The nanobody covers a patch of its target where neighbouring strands meet the loops beside them. The patch is mixed: aromatic and greasy side chains lie close to polar ones, with an acidic residue and a few basic ones among them. The target is Asp3, a protein of the accessory Sec system of Streptococcus, and the chain shown may be only one domain of it. Nothing here was tested at the bench: the structures, and every effect on binding, are a model's predictions.

Target, Asp3: MNNRIYWRQDSRSTYLYGTELEFRGDSVYFKNELMPSGNLIHSWYSRTNYQRDREQPQLPVLFRNKRYSLRLVADVMPEGTVYLQIDFYNRSDETIQTKILRSDEDHFTYPNGAFSYAIHLFNANVTELLFHHIDLSSL

Starting nanobody: QVQLQESGGGLVQPGGSLRLSCAASGSLSSFGTMGWYRQAPGKQRELVAAIDSDGGTLYADSVKGRFTISRDNAKNTVYLQMNSLKPEDTAVYYCTAYRSNERYRYWGQGTQVTVSS

Backbone model:
């Protein structure tokens, strides 16, 4: 299974304060020289409440104990100044596991107790980002 | 609410070492990403190191090979071992814990690290 995850327009999930944000086809240009490091740039969720959130789930259904890879496809300035984190939630939306994803450790196993998950893109001193997609693949 | 308490800061000579500790208390579950940020005078707060629930780590390039983050989940405590300290490492070091359900980052009060001859 191979999925490309795109950044959809969603102001609730995007850090907008002081941000230059441009949607360029399937890609997103993000520029913010003043965003504090550690703040969340954007998130994608596998489960949403449509009536409350007005959006469909953005992430595919995953299977317990299966292995997957997650790869950010983006142009980042300065290089290496964003990272991905995946969080797994139980039926009560409590976090049961977190995983920081790096270039040399880009895979995860979907936990037994997970009911849903989210992917977070975090700032680690980025100035400019041209986001294309995230590749999510079964291993 | 989550409360974070740092300890271990101080004055050290260049080339020296310090070990920071941060204990989390309150309603924080044992799952979550914890880490260390620092802020030098006149600069923005920056990521130093982060650690996930399984022990996976991330470091700022400026500290790779010199700093080591670790976690004791039983004590809900995160540590930062800082070796080969440089004057540029002088800053207030803040412990942090991020909770994605709240989309909120909790911060400690900070501990001063000063590296000078």
């Amino acid at each position: 299974m191979n999925n490309r995850i795109y950044w959809r327009q969603d102001s609730r999930s995007t850090y907008l304060y002081g941000t230059e944000l441009e949607f360029r086809g399937d890609s997103v240009y993000f520029k913010n020289e003043l965003m504090p490091s550690g703040n969340l740039i954007h998130s994608w969720y596998s489960r949403t409440n449509y009536q409350r959130d007005r959006e469909q789930p953005q992430l595919p259904v995953l299977f317990r104990n299966k292995r997957y890879s997650l790869r950010l496809v983006a142009d980042v300035m300065p290089e290496g100044t964003v990272y991905l984190q995946i969080d797994f939630y139980n039926r009560s939306d409590e976090t049961i596991q977190t995983k920081i994803l790096r270039s040399d450790e880009d895979h995860f196993t979907y936990p037994n107790g997970a009911f849903s998950y989210a992917i977070h893109l975090f700032n680690a001193n980025v100035t400019e980002l041209l986001f294309h997609h995230i590749d999510l693949s079964s291993l | 609410q989550v409360q974070l308490q740092e300890s271990g800061g101080g004055l050290v000579q260049p080339g020296g070492s310090l070990r920071l500790s941060c204990a989390a208390s309150g309603s924080l579950s044992s799952f979550g990403t914890m880490g260390w940020y620092r802020q030098a005078p006149g600069k923005q707060r920056e990521l130093v190191a982060a650690i996930d629930s399984d022990g996976g780590t991330l470091y700022a390039d400026s500290v790779k090979g010199r700093f080591t983050i670790s976690r004791d989940n039983a004590k809900n405590t995160v540590y930062l071992q800082m070796n080969s300290l440089k004057p540029e490492d002088t800053a207030v070091y803040y412990c942090t814990a991020y909770r994605s359900n709240e989309r909120y980052r909790y911060w400690g009060q900070g501990t001063q690290v000063t590296v000078s001859s």

Residues are numbered straight along each chain as shown, not by an antibody scheme.

In the modelled starting complex, CDR2 of the binder lay along target residues Q97 to I100, with D52, S53 and D54 making most of the contact and L58 reaching Y83 and I100. From CDR1, T33 touched Q85 and I100. CDR3 covered the other side of the patch, where Y98 met F122, S100 met D87 and Y89, and R105 met G38. Each design below made one edit to the current lead, which at first was this starting nanobody.

## Design 1: D52->N

D52 sits in CDR2. Its side chain hydrogen-bonded to the backbone of target I100 and packed against T98, K99 and I100. The edit kept a similar size and shape but removed the negative charge.

This design underperformed the current lead in silico by a wide margin, so D52 stayed. The model gave no trustworthy placement for the variant, so its new contacts cannot be read. A likely reason is the lost charge, since an acidic side chain suits a spot beside the basic K99.

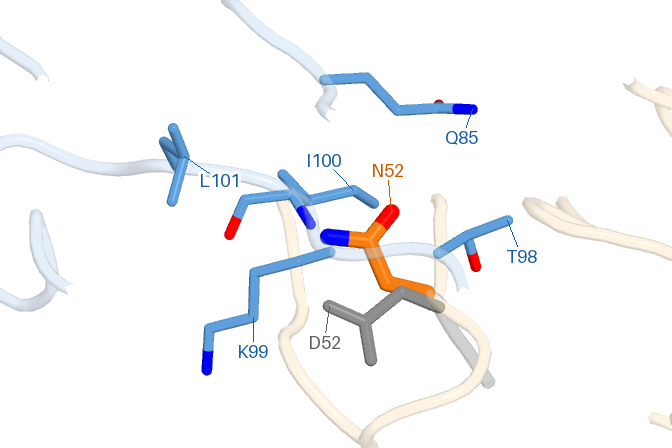
D52->N laid onto the earlier design's pose, near target residues Q85, T98, K99, I100 and L101 (old side chain gray, new one orange, target residues blue). These views use one predicted model apiece and draw its polar contacts as dashes; some don't hold up in repeat predictions, and the text doesn't count them.

## Design 2: L58->D

L58, near the end of CDR2, packed against target Y83 and I100. The edit exchanged a greasy side chain for a shorter, charged one.

In silico, the design fell far short of the current lead, which was kept. Again the model could not settle on a reliable pose. The probable cause is polarity: a negative charge is a poor partner for the nonpolar surface of I100 and the ring of Y83.

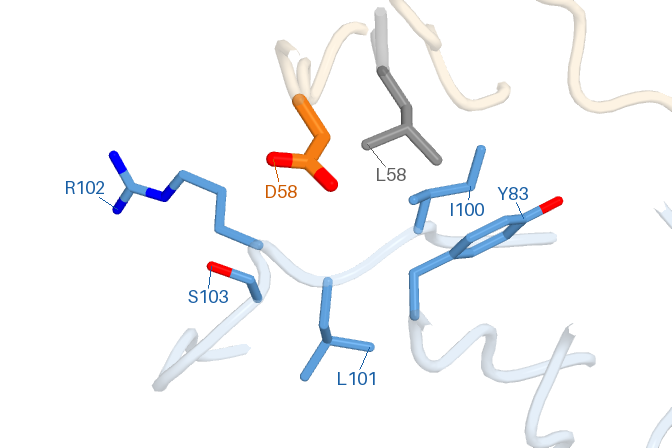
Close-up of L58->D with target residues Y83, I100, L101, R102 and S103.

## Design 3: S53->T

S53, also in CDR2, packed on target Q97. It hydrogen-bonded with T98 in two ways, through its own backbone and from its side chain to the T98 backbone. Threonine keeps the hydroxyl and adds a methyl group.

The edit outperformed its predecessor in silico, and T53 was carried forward. All the earlier contacts remained, and T53 now packed on T98 as well as Q97. The extra methyl probably supplied that added packing without costing the hydroxyl.

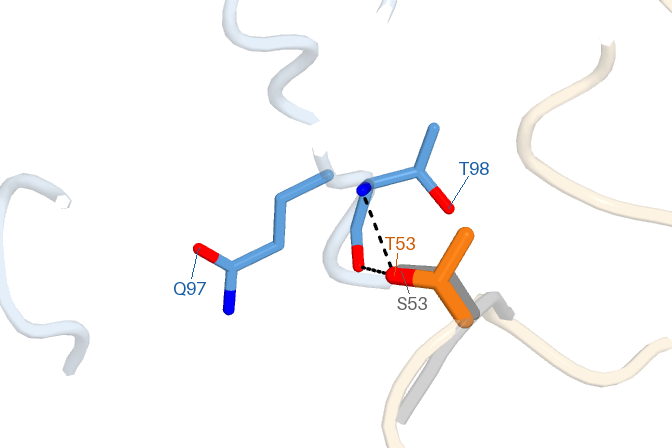
Close-up of S53->T with target residues Q97 and T98.

## Design 4: D52->L

With T53 in place, D52 still packed on target T98, K99 and I100 and still hydrogen-bonded to the I100 backbone. This edit put a greasy side chain there, with neither charge nor hydrogen-bonding ability.

The result underperformed heavily in silico, and the current lead was unchanged. No dependable pose emerged. Leucine might have been expected to suit I100, but it cannot replace the acid's hydrogen bond or its charge near K99, which is the likely reason for the drop.

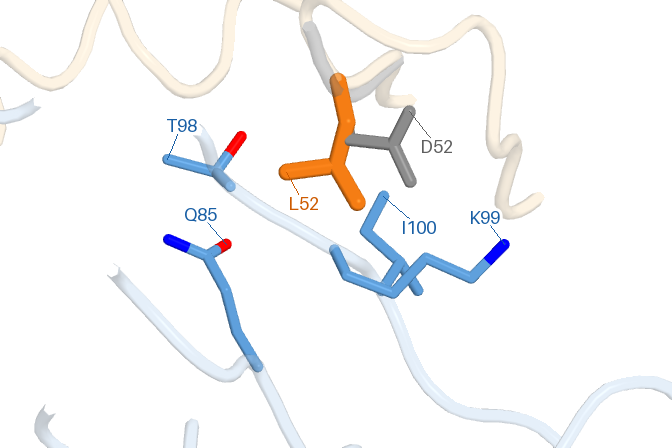
D52->L laid onto the earlier design's pose, with target residues Q85, T98, K99 and I100.

## Design 5: D52->N

This was the same edit as in the first design, now made beside T53 instead of S53. The contacts at stake were the same: packing on target T98, K99 and I100, and the hydrogen bond to the I100 backbone.

It underperformed the current lead in silico, again by a large margin, and was dropped. The model still offered no confident placement. T53 had not made the position more tolerant, which fits the inference that the negative charge itself matters.

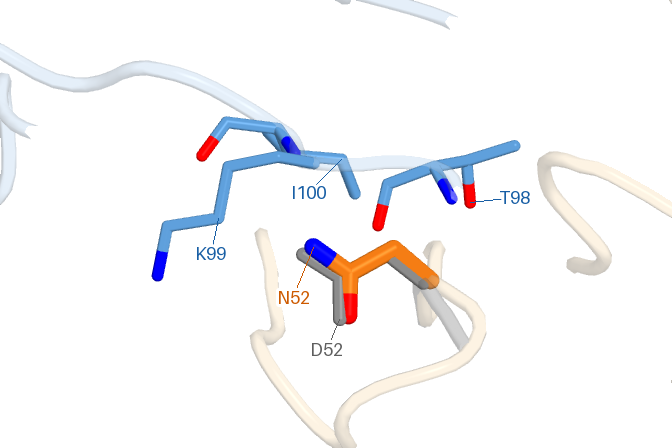
D52->N laid onto the earlier design's pose, with target residues T98, K99 and I100.

## Design 6: T57->H

T57 lies late in CDR2, where its backbone, not its side chain, hydrogen-bonded to target R102. The edit brought in a larger, ring-bearing side chain.

The design underperformed in silico, plainly though not drastically, and T57 was retained. H57 held no steady contact with the target, and the neighbouring T53 lost its packing on Q97. The bulkier ring may simply have fitted poorly here.

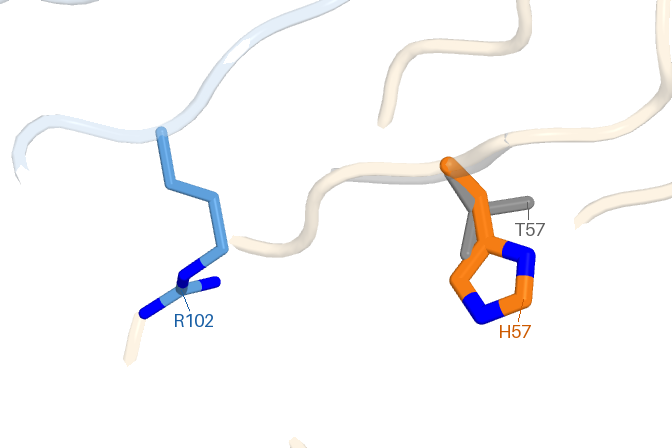
Close-up of T57->H with target residue R102.

## Design 7: Y98->R

Y98, in CDR3, packed its aromatic ring on target F122. Arginine is long and flexible, and carries a positive charge.

Measured against the current lead, this design underperformed severely in silico, so Y98 remained. R98 did form a salt bridge with D87 and a hydrogen bond to H120. But the packing on F122 was gone, and nearby S100 lost its hydrogen bonds to D87 and Y89 and its packing on H120. The new charge pairing apparently did not repay the loss of aromatic contact and the disturbance around S100.

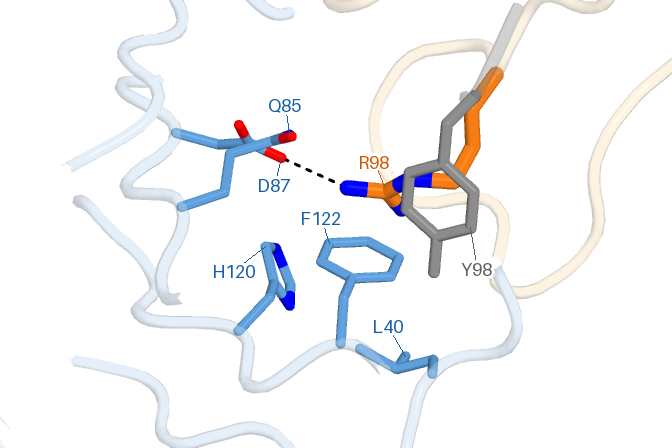
Close-up of Y98->R with target residues L40, Q85, D87, H120 and F122.

## Design 8: D52->V

The edit returned to D52 and its contacts with target T98, K99 and I100, this time with a compact, nonpolar side chain.

Valine underperformed by a wide margin in silico, and the current lead stood. Once more the pose was too uncertain to read. Like the other replacements tried here, valine lacks the negative charge, which remains the simplest explanation.

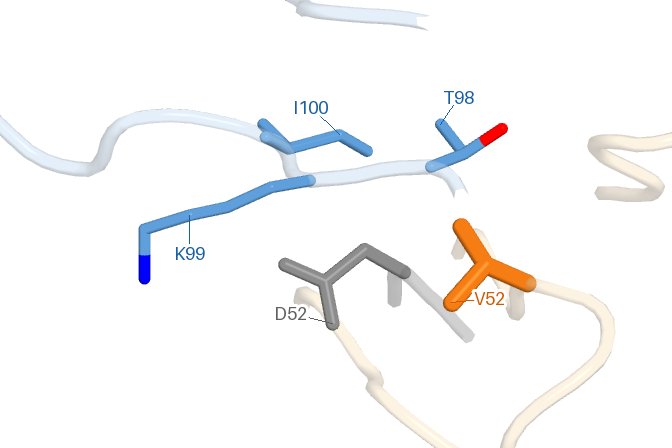
Close-up of D52->V with target residues T98, K99 and I100.

## Design 9: T57->Y

T57 was still hydrogen-bonded to target R102 through its backbone. Tyrosine offered a large aromatic ring with a hydroxyl.

The design underperformed in silico by a plain margin and was not adopted. Y57 kept the backbone hydrogen bond to R102, so losing that bond cannot be the explanation. T53 again lost its packing on Q97, and a large ring at position 57 may be what unsettles it.

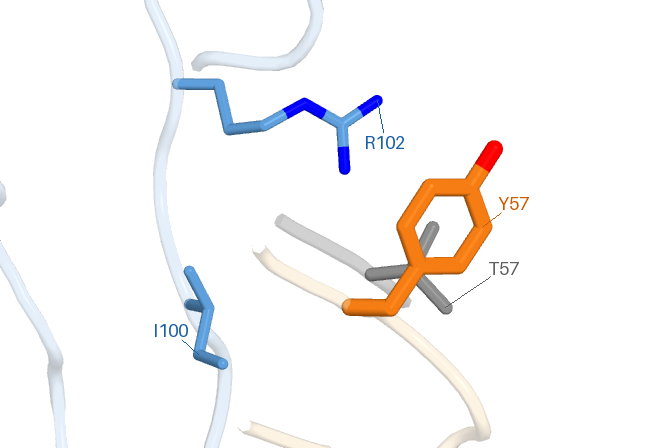
Close-up of T57->Y with target residues I100 and R102.

## Design 10: R105->N

R105, toward the end of CDR3, packed on target G38 and hydrogen-bonded to its backbone. Asparagine is shorter and uncharged, but can still form hydrogen bonds.

This design did outperform the current lead in silico, and N105 was carried forward. N105 kept the hydrogen bond to the G38 backbone. Elsewhere, Y98 gained hydrogen bonds to D87 and H120 and packed on D87, while T53 lost its backbone hydrogen bond to T98 and its packing there, and S100 lost its packing on H120. Asparagine evidently suffices at G38, but the contacts do not show why the change helped overall.

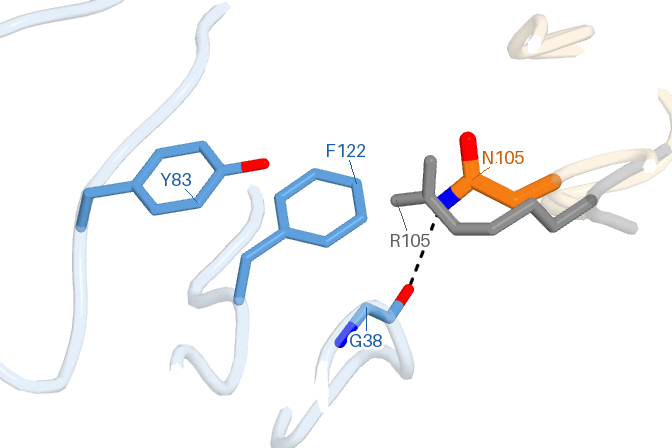
Close-up of R105->N with target residues G38, Y83 and F122.

## Design 11: Y98->W

In the new lead, Y98 hydrogen-bonded to target D87 and H120 and packed on D87 and F122. Tryptophan has a larger aromatic surface and can still form a hydrogen bond.

In silico the edit outperformed the current lead by a wide margin, and W98 was kept. W98 held the hydrogen bond to D87 and packed on both H120 and F122. Further off, R103 gained hydrogen bonds to S43 and the S13 backbone but lost packing on Y45; the backbone of R45 bonded to N125, and L47 lost contact with A124. The broader ring probably suits the aromatic pair H120 and F122.

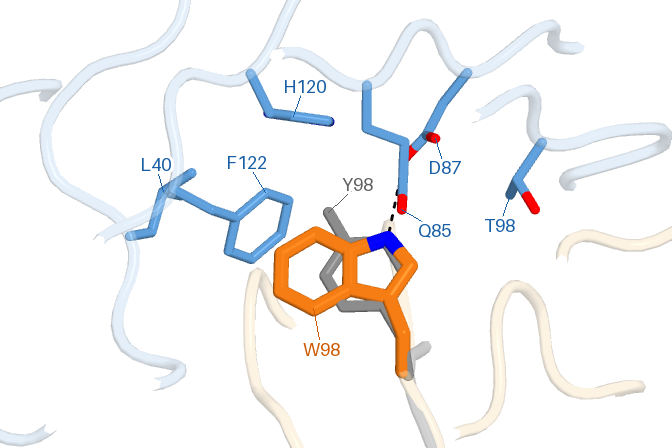
Close-up of Y98->W with target residues L40, Q85, D87, T98, H120 and F122.

## Design 12: G32->E

G32, in CDR1, has no side chain and made only slight contact with target T98. The edit placed a long, negatively charged side chain there.

The design underperformed badly in silico, leaving the current lead as it was. The model found no reliable pose. The likely problem is that a bulky, charged group was forced into a place that had held almost nothing.

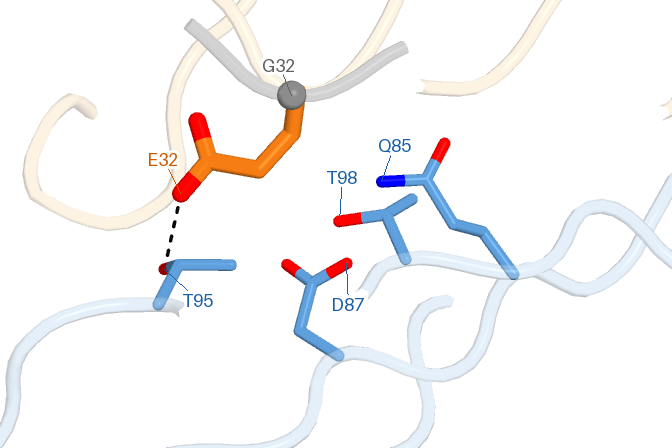
Close-up of G32->E with target residues Q85, D87, T95 and T98.

## Design 13: T33->F

T33, also in CDR1, hydrogen-bonded to target Q85 and T98 with its side chain, bonded to T98 through its backbone as well, and packed on I100. Phenylalanine is much larger and has no polar group to offer.

It underperformed by a large margin in silico, so T33 stayed. F33 packed on Q85 and I100 but lost its hydrogen bonds. T53 regained a backbone bond to T98 but lost its packing on Q97; S100 no longer packed on T95, and R103 exchanged its bond to the S13 backbone for packing on Y45. Added greasy contact probably could not replace the lost polar contacts.

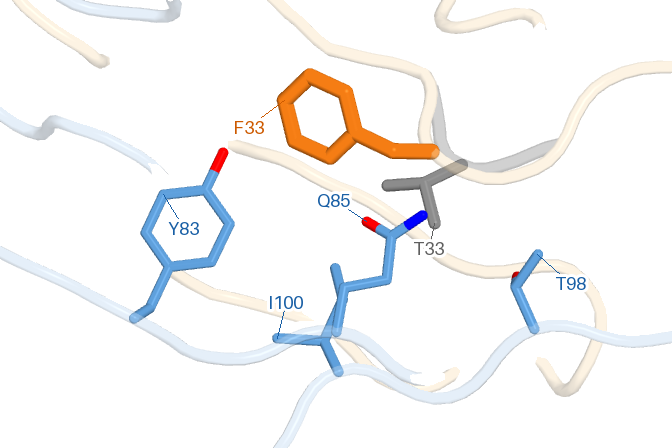
Close-up of T33->F with target residues Y83, Q85, T98 and I100.

## Design 14: L58->Y

By now L58 packed on target R102 as well as Y83 and I100. The edit replaced it with a larger aromatic side chain bearing a hydroxyl.

The design underperformed the current lead in silico, and by a wide margin, so L58 was kept. Y58 still packed on Y83 and I100, added A124, and hydrogen-bonded to the G80 backbone, but lost R102. T53 gained a backbone bond to T98, while R103 lost its bond to S43. These contacts do not account for so large a drop.

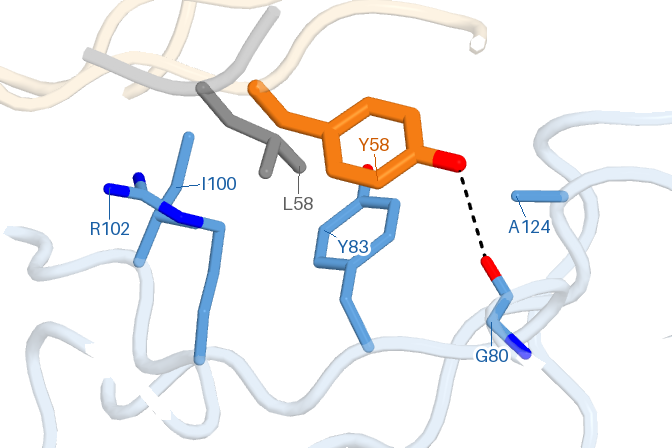
Close-up of L58->Y with target residues G80, Y83, I100, R102 and A124.

## Design 15: R103->Y

R103, in CDR3, hydrogen-bonded to target S43, Y45 and the S13 backbone, and packed on S13 and L40. Tyrosine is less able to reach several polar partners at once.

The edit underperformed in silico, by a plain rather than a large margin, and R103 was retained. Y103 packed only on Y45. L47 regained packing on A124, and S100 exchanged its hydrogen bond to Y89 for one to T95. The loss of arginine's polar contacts is the likely reason.

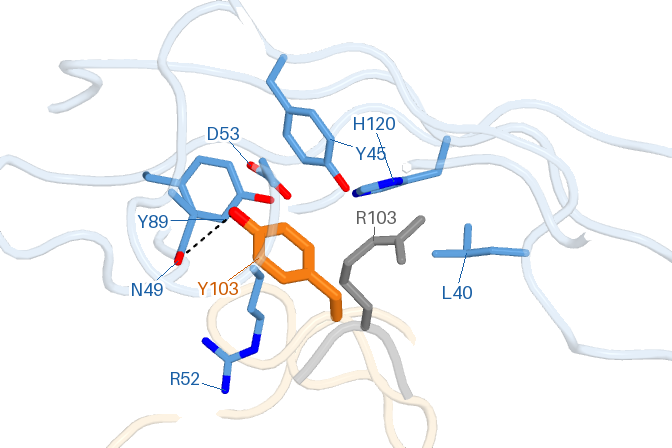
Close-up of R103->Y with target residues L40, Y45, N49, R52, D53, Y89 and H120.

## The best design

The best design overall was the one that introduced W98, which also carried T53 and N105. It outperformed the starting nanobody in silico by a wide margin, with a confidently modelled interface.

Final nanobody: QVQLQESGGGLVQPGGSLRLSCAASGSLSSFGTMGWYRQAPGKQRELVAAIDTDGGTLYADSVKGRFTISRDNAKNTVYLQMNSLKPEDTAVYYCTAWRSNERYNYWGQGTQVTVSS

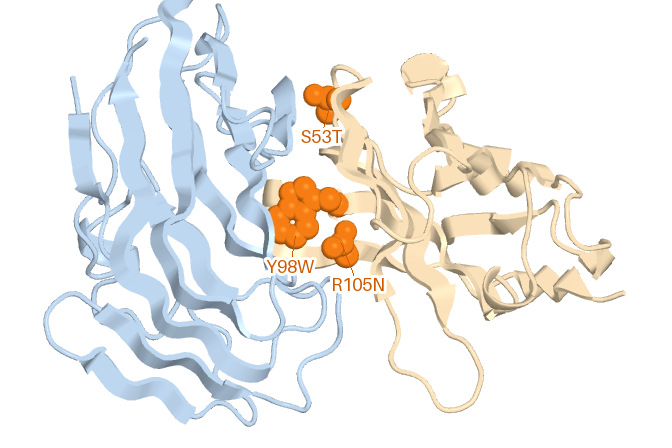
The whole final complex, with the target in pale blue, the binder in pale orange and the side chains that differ from the start as orange spheres.

## What this target wants from a binder

The predictions favor a CDR2 that lies closely along target residues Q97 to I100. Position 52 should keep its aspartate: asparagine, leucine and valine all fell far behind, and all lack its negative charge. Position 53 favors threonine, small and hydroxyl-bearing, over serine. Position 58 favors leucine against Y83 and I100; aspartate and tyrosine both did much worse, though the tyrosine result is not explained by its contacts. At position 57, threonine was preferred to histidine and tyrosine, so large rings are best avoided there.

In CDR1, the predictions favor a small, polar threonine at position 33, facing Q85, T98 and I100, and glycine at position 32, where glutamate was strongly disfavored.

In CDR3, position 98 calls for a broad aromatic side chain against H120 and F122, with a hydrogen bond to D87. Tryptophan was favored over tyrosine, and arginine did poorly even with a salt bridge. Position 103 favors arginine, which reaches S13, S43 and Y45. At position 105, asparagine was preferred to arginine and kept the bond to the G38 backbone, though the reason for the gain is unclear. D54, against Q97, and S100, against D87 and Y89, also carry contacts in the final model, but neither was varied, so their importance remains untested.